User: The target is a putative tail protein from Pseudomonadota: MKPILCLDFDGVIHSYNSGWKGARNIPDSPVDGAIEFLEDATSDFDVQIFSSRSNQWGGRRAMRKWLFKHIAIFFSEDPNPKANMHDSGFTSCTQELMMKIKFPNKKPPAMIGLDDRVLTFSGEWPDMEKLKNFKPWNKKGDKA

The starting antibody Fv, numbered sequentially along each chain, is: VH: EVQLVESGGGLVQPGGSLRLSCAASGFTFRKAIMHWVRQAPGKGLEWVGLIAPLISKTIYDPKFQDRATISADNSKNTAYLQMNSLRAEDTAVYYCARYLNGALAYWGQGTLVTVSS VL: DIQMTQSPSSLSASVGDRVTITCRASRDVDGSLNWYQQKPGKAPKVLIYYASNLAEGVPSRFSGSGSGTDYTLTISSLQPEDFATYYCLQMSDLPYTFGQGTKVEIK

Here is the predicted structure of the unmutated complex.
Amino acid sequence: MKPILCLDFDGVIHSYNSGWKGARNIPDSPVDGAIEFLEDATSDFDVQIFSSRSNQWGGRRAMRKWLFKHIAIFFSEDPNPKANMHDSGFTSCTQELMMKIKFPNKKPPAMIGLDDRVLTFSGEWPDMEKLKNFKPWNKKGDKA
Amino acid sequence: EVQLVESGGGLVQPGGSLRLSCAASGFTFRKAIMHWVRQAPGKGLEWVGLIAPLISKTIYDPKFQDRATISADNSKNTAYLQMNSLRAEDTAVYYCARYLNGALAYWGQGTLVTVSS
Amino acid sequence: DIQMTQSPSSLSASVGDRVTITCRASRDVDGSLNWYQQKPGKAPKVLIYYASNLAEGVPSRFSGSGSGTDYTLTISSLQPEDFATYYCLQMSDLPYTFGQGTKVEIK
């Protein structure tokens, strides 16, 4: 039985450069290397994506559609893989990776997680200014 | 530039086995979907199967499922077709092809397998 | 399996003629149909993908059309270098299946 790896979506898998556009609107590309990471991770982990979108109407379906699209772009090397999407062998390959990834509606009992808006707790309480000034990895140079 | 070079063809006896290689360059092999297609002398084209190397996904025409194995080695940018229990009807030129844009867009030169009793 | 039937099996035509080759599928292939040219002793070369899109480097005299079960490859003005066998391939349903081929001879 593989241990669970819990992945946040926005700012981890989804680049989230446009900010929040509603649970069903996912306008940005993946973070560089995300599709390859997901493939590698499914070999060793039960990979589950859990997000603030996960409990909102249509949020999990939107994340599944978005991820399927971007796996298809990855395999086709074409940002608009329309012809490929009509090909059963191609879509079967895309679906093979998709079926290894779960989208639970509640936080799973994960061994470990990736999330752009958390700190690893060391057993010592952080300074409140560190928390107040926290910036995720993709916002450190761009925004206050 | 995309290049596909098949090798490993030759003369085999009925009941024998052969492993064909398809060495690839000019694209990211591990992301690709690779196909095997064969053509008996004077005959049409016949699809054998495919592999997506990244996920080790293979799909075969059921006619070959029990005696063909398609595999890939990402470190060598090479796809393989292993054929067992060969018969005279398996005599053909075997091509590998790279799938792109809903088609078999790039083909190797082919390698001839001759199965003679 | 989807059976692909090409018509005609062979034809002879003169340079400059308009040539039409048809491919009929036993079931709807949803535009997932390709056309390939194969010259003697050579690997096939893709001409048309997704029914009507011209592949890179293919002369504009080649065109594809059709939908559902009926697809057509047209050569608007046959050239001497178009002597070849032409195949359709459906990639809608597994296993993928080729048509039996159409041999084009130039007179």
């Amino acid at each position: 039985m593989k241990p669970i790896l819990c992945l946040d979506f926005d700012g981890v898998i989804h680049s989230y450069n446009s900010g929040w556009k509603g649970a069903r609107n996912i306008p940005d590309s993946p973070v560089d290397g995300a599709i390859e990471f997901l493939e590698d991770a499914t070999s060793d982990f039960d990979v589950q994506i859990f997000s603030s979108r996960s409990n909102q109407w249509g949020g999990r379906r939107a994340m599944r559609k978005w991820l399927f699209k971007h796996i298809a772009i990855f395999f086709s090397e074409d940002p608009n893989p329309k012809a490929n999407m009509h090909d059963s062998g191609f879509t079967s390959c895309t679906q093979e990776l998709m079926m290894k990834i779960k989208f639970p509606n509640k936080k799973p009992p994960a061994m470990i997680g990736l999330d752009d808006r958390v700190l690893t707790f060391s057993g010592e309480w952080p300074d409140m200014e560190k928390l107040k000034n926290f910036k995720p990895w993709n916002k450190k140079g761009d925004k206050a | 530039e995309v290049q596909l070079v098949e090798s490993g063809g030759g003369l085999v006896q009925p009941g024998g086995s052969l492993r064909l290689s398809c060495a690839a360059s000019g694209f990211t092999f591990r992301k690709a979907i690779m196909h095997w297609v064969r053509q008996a002398p004077g005959k049409g084209l016949e699809w054998v199967g495919l592999i997506a190397p990244l996920i080790s996904k293979t799909i075969y025409d059921p006619k070959f499922q029990d005696r063909a194995t398609i595999s890939a080695d990402n470190s060598k940018n090479t796809a393989y077709l292993q054929m067992n229990s060969l018969r005279a009807e398996d005599t053909a030129v075997y091509y590998c092809a790279r799938y792109l844009n809903g088609a078999l867009a790039y083909w190797g030169q082919g390698t001839l397998v001759t199965v003679s009793s | 399996d989807i059976q692909m039937t090409q018509s005609p099996s062979s034809l002879s035509a003169s340079v400059g003629d308009r040539v039409t080759i048809t491919c009929r599928a036993s079931r709807d292939v949803d535009g997932s149909l390709n056309w390939y040219q194969q010259k003697p002793g050579k690997a096939p070369k893709v001409l048309i993908y997704y029914a009507s899109n011209l592949a890179e480097g293919v002369p504009s005299r080649f065109s594809g059309s059709g939908s559902g079960t009926d697809y057509t490859l047209t050569i608007s003005s046959l050239q001497p270098e178009d002597f070849a066998t032409y195949y359709c391939l459906q990639m809608s349903d597994l296993p993928y299946t080729f048509g039996q081929g159409t041999k084009v001879e130039i007179k």

Model: All structures and binding outcomes here come from computation, not from experiments.

User: How should VH T28K rank against the starting design, our baseline?

Model: Level with it, by prediction. VH T28 only grazes target E77, and the lysine finds no steady partner. Nearby, VH R30 trades its salt bridge with target E36 for one with D40. The baseline stays.

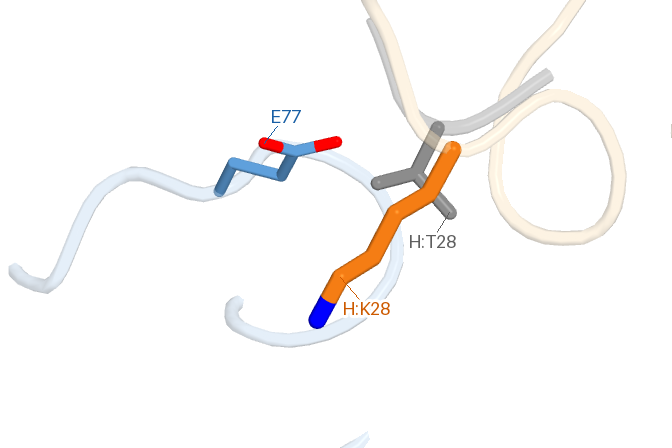
VH T28K beside target E77, with the old side chain gray, the new one orange and target residues blue. Throughout, dashed lines are the polar contacts of just the one model drawn; the text follows the consensus of the predictions, so the two can differ.

User: Does VH N101L outperform the baseline?

Model: No, they are predicted to perform alike. The asparagine brushes target D78, A83 and N84. Leucine packs against D78, but VH Y99 stops packing on target N84, and VL M91 on target D87. These changes may cancel, and the mutation is dropped.

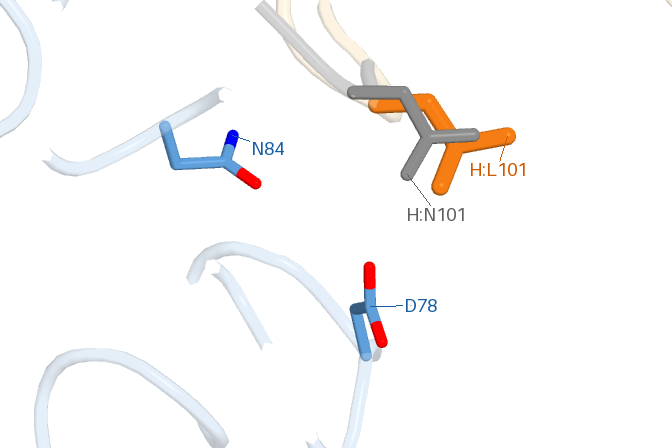
VH N101L with target D78 and N84.

User: Does VH K57Y improve, impair or maintain binding?

Model: It likely improves predicted binding. The lysine packs on target C93 and E96 and forms a salt bridge with E96. Tyrosine gives up that bridge but covers S92 as well, while VH I55 shifts from target C93 to L97. A broad ring seems to suit this helix better than a flexible charge. VH K57Y joins the baseline.

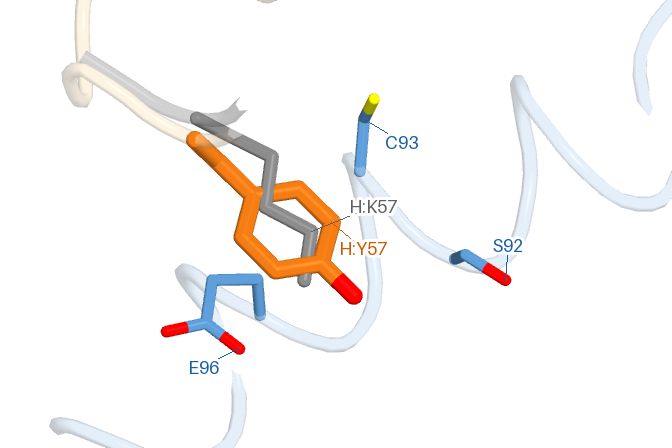
VH K57Y with target S92, C93 and E96.

User: Is VL L94I likely to gain or lose affinity?

Model: Neither; predicted affinity holds. The leucine's packing on target S88 and G89 gives way to a backbone hydrogen bond to S88, and VH I55 regains target C93. With no net benefit, leucine stays.

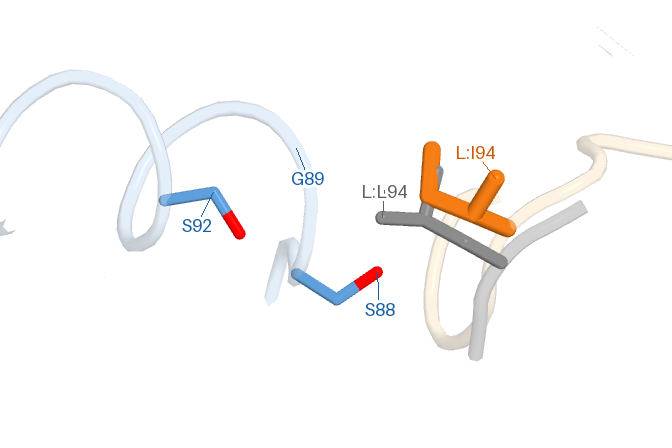
VL L94I with target S88, G89 and S92.

User: Does VH G102S raise, lower or preserve binding?

Model: It is predicted to raise it. Glycine makes only glancing contact with target A83, N84 and D87. Serine packs on A83 and hydrogen-bonds to D87, and VH L50 now rests on target G89. A small hydroxyl probably fills the gap while giving the aspartate another partner. This mutation is carried forward.

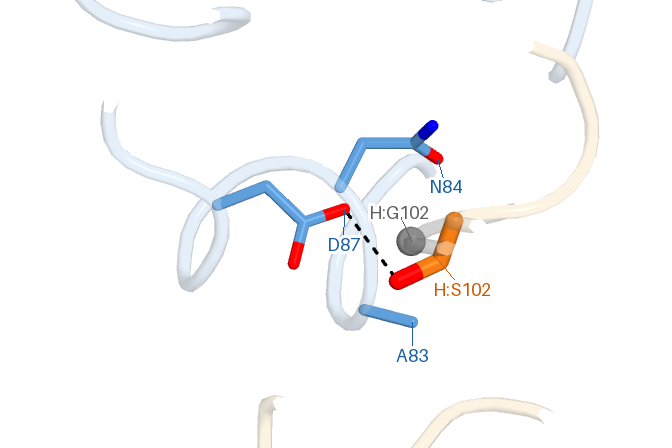
VH G102S with target A83, N84 and D87.

User: Where should VH Y99F rank against the baseline?

Model: Below it, in the predictions. Phenylalanine still packs on target D87 and F90, and adds N84, but cannot make the tyrosine's hydrogen bonds to N84 and D87. VH S102 turns from target D87 toward A83 and N84, and VL S32 loses its bond to D87 too. The hydroxyl appears to hold a polar network together, so tyrosine stays.

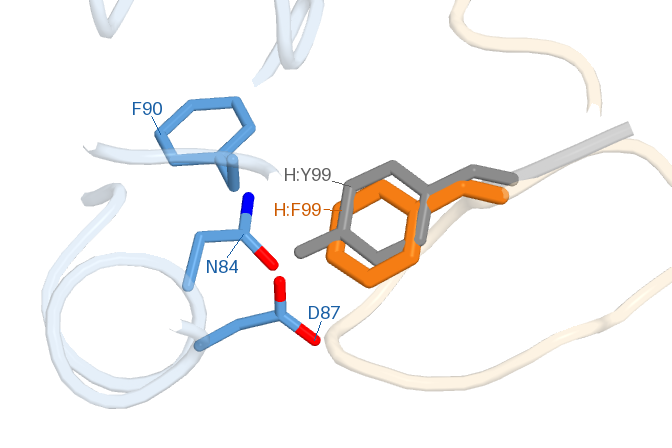
VH Y99F with target N84, D87 and F90.

User: Does VH L50Y+L54Y with VL S32Y outperform the baseline?

Model: No, it is predicted to underperform by a wide margin. VH Y50 adds hydrogen bonds to target D87 and G89, and VH Y54 bonds to target E39 but leaves F74. VL Y32 lacks the serine's bond to target D87. The pose shifts, pulling VH I33 and A52 off target C93. The added bulk may spoil the fit despite the new bonds, though no single mutation can be blamed. None is kept.

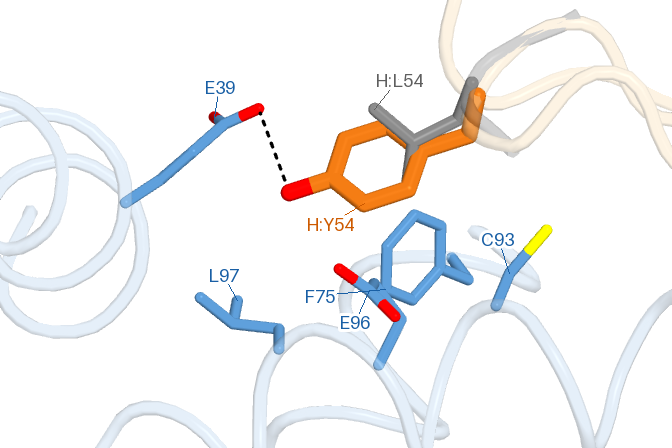
VH L54Y, with the old binder overlaid on the new pose, beside target E39, F75, C93, E96 and L97.

User: Would VH I55W+Y57R with VL Y96L improve, impair or maintain binding?

Model: It likely impairs modelled binding severely, and the pose moves. VH W55 packs on target F75 and C93 but loses the isoleucine's contacts with E96 and L97. VH R57 forms a salt bridge with target E96 in place of the tyrosine's packing. VL L96 cannot reproduce the hydrogen bond to the target G89 backbone. Any of these could contribute, and the baseline stands.

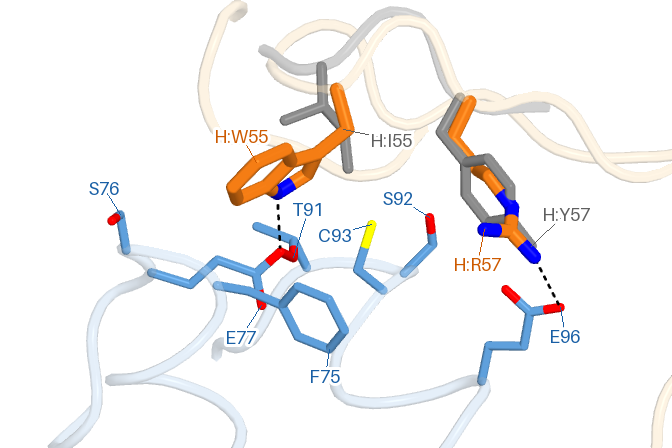
VH I55W+Y57R, with the old binder overlaid on the new pose, beside target F75, S76, E77 and T91 through C93, plus E96.

User: Should VH K31M+I33F with VL Y96R gain or lose affinity?

Model: It is predicted to lose a great deal. In the baseline, VH K31 packs on target F74, VH I33 on target F90 and C93, and VL Y96 bonds to the target G89 backbone. The variant cannot be placed reliably on the target, so contacts cannot tell us which mutation is responsible. It is discarded.

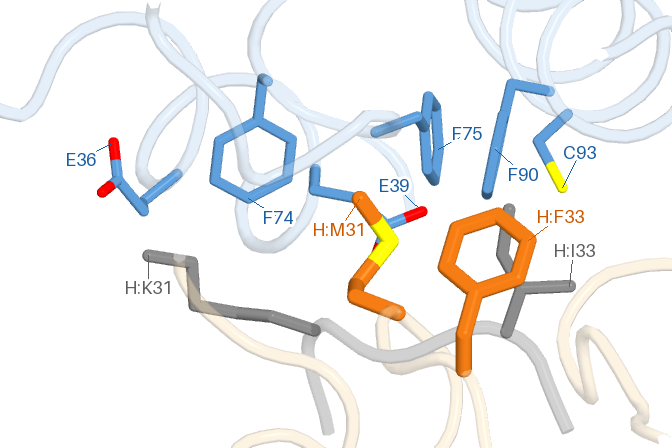
VH K31M+I33F with target E36, E39, F74, F75, F90 and C93.

User: Will VL D30E raise, lower or preserve binding?

Model: It preserves predicted binding. The aspartate hydrogen-bonds to target H86, whereas the longer glutamate only skims it, suggesting that this bond contributes little. Aspartate stays.

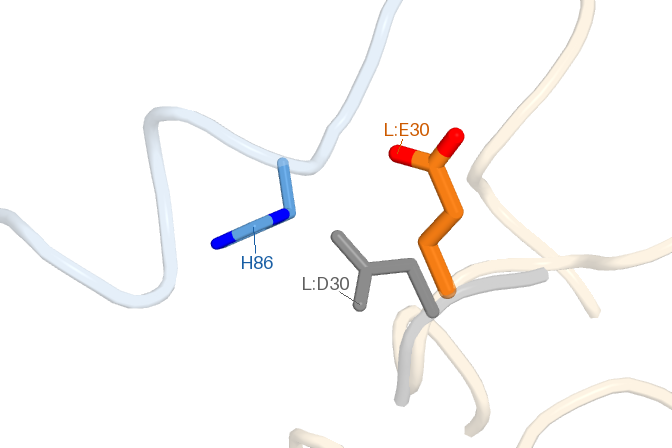
VL D30E with target H86.

User: How does VL L94I rank against the current baseline, which includes VH G102S?

Model: Level again, by prediction. Here leucine packs on target S88 and G89 and makes a backbone hydrogen bond to S88, while isoleucine hardly reaches either. The contacts don't explain the tie, and the baseline is unchanged.

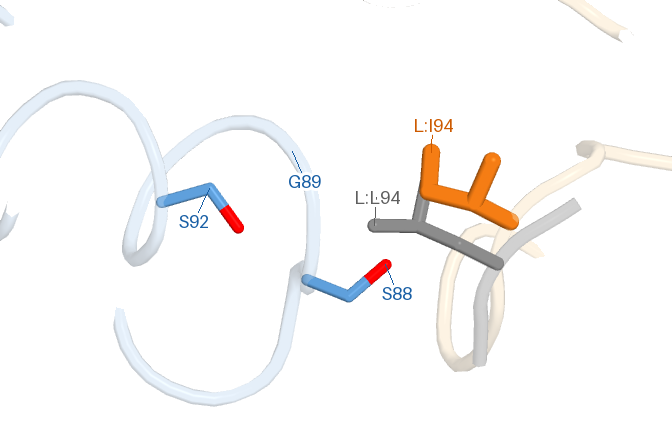
VL L94I with target S88, G89 and S92.

User: Does VH L54T+I55F+L100P outperform the baseline?

Model: No, it is expected to underperform. VH T54 hydrogen-bonds to target E39 but loses the leucine's packing on F74 and F75. VH F55 picks up target E39 and F75 while leaving C93. VH P100, like the leucine it replaces, makes little contact, and VL S32 loses its bond to target D87. Poorer coverage of the two phenylalanines is one possible cause, but proline could also alter the loop. These mutations are dropped.

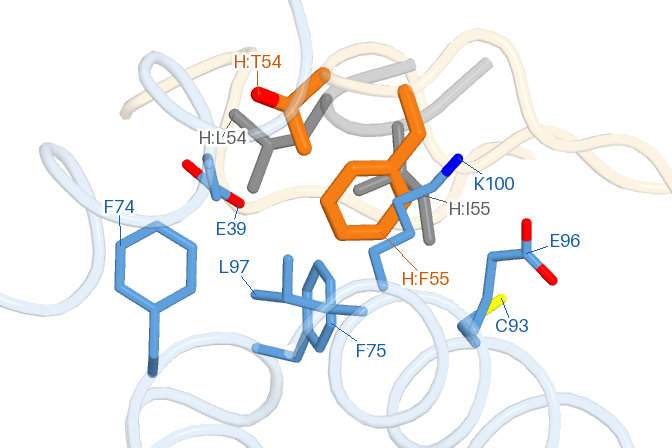
VH L54T+I55F with target E39, F74, F75, C93, E96, L97 and K100.

User: Does VH I33F with VL M91K+S92K improve, impair or maintain binding?

Model: It likely improves predicted binding. VH F33 keeps the isoleucine's contacts with target F90 and C93 and extends to F75. VL K91 retains the methionine's packing on target D87 and backbone pairing with S88, and adds a salt bridge to D87. VL K92, like serine, bonds to target S88 through its backbone.

Fuller aromatic packing and a charge partner for the aspartate are both plausible reasons, but their shares cannot be separated. VH I33F also appears in an earlier, much poorer variant, so its companions evidently matter. All three enter the baseline.

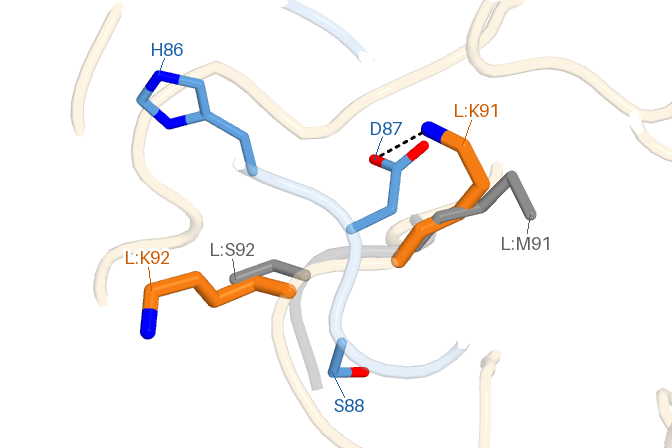
VL M91K+S92K with target H86, D87 and S88.

User: Is VL D30I+S32R+L94Y likely to gain or lose affinity?

Model: A large loss is predicted. In the baseline, VL D30 and S32 hydrogen-bond to target H86, VL S32 also bonds to target D87, and VL L94 sits against target S88. The variant yields no trustworthy pose. Larger side chains might crowd this stretch, but there are no contacts to confirm that. The baseline is kept.

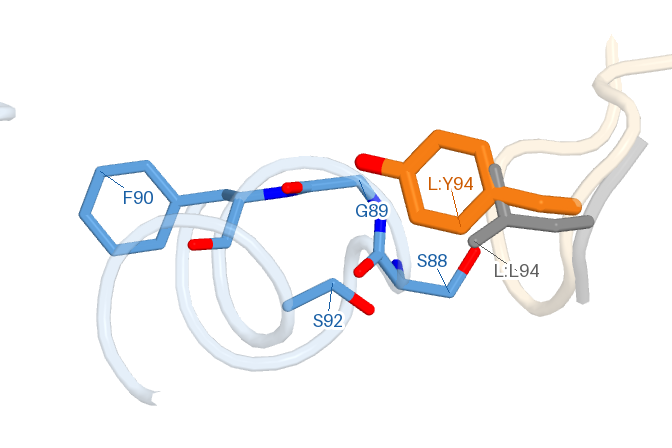
VL L94Y, with the variant overlaid on the baseline's pose, beside target S88, G89, F90 and S92.

User: Which design is best overall?

Model: The one carrying VH I33F+K57Y+G102S and VL M91K+S92K. It is predicted to bind far better than the start, with a confidently modelled interface. Its sequence is: VH: EVQLVESGGGLVQPGGSLRLSCAASGFTFRKAFMHWVRQAPGKGLEWVGLIAPLISYTIYDPKFQDRATISADNSKNTAYLQMNSLRAEDTAVYYCARYLNSALAYWGQGTLVTVSS VL: DIQMTQSPSSLSASVGDRVTITCRASRDVDGSLNWYQQKPGKAPKVLIYYASNLAEGVPSRFSGSGSGTDYTLTISSLQPEDFATYYCLQKKDLPYTFGQGTKVEIK

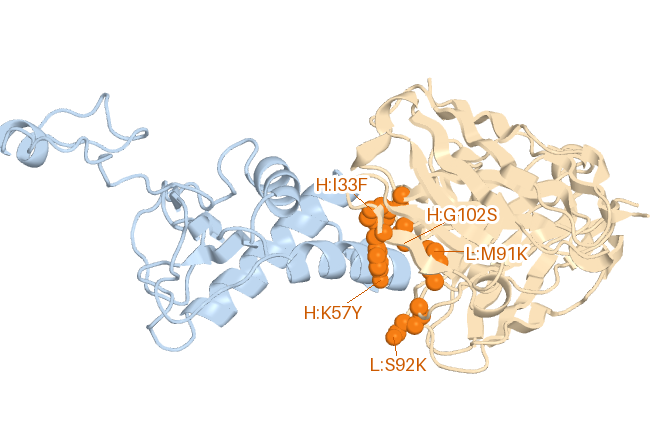
The final complex, with the target pale blue, the binder pale orange and side chains that differ from the start as orange spheres.

User: What does this target want from a binder?

Model: The predictions favor hydrophobic cover over target F74, F75, F90, C93 and L97, supplied by VH F33, A52, L54 and I55. Beside these, tyrosine at VH 57 does better than lysine against target S92, C93 and E96.

They also favor polar partners around target D87: hydroxyls from VH Y99, VH S102 and VL S32, and possibly the positive charge of VL K91. VH R98 pairs with target E77, VL Y50 holds target H86, the backbone of VL 91, 92 and 94 bonds to target S88, and VL Y96 bonds to target G89.

VH T28K, VH N101L, VL D30E and VL L94I make little predicted difference. Avoid removing the VH Y99 hydroxyl. Be wary of enlarging VL S32 or replacing VL Y96, VH L54 or VH I55: every variant that does so fares worse, though always with other mutations present.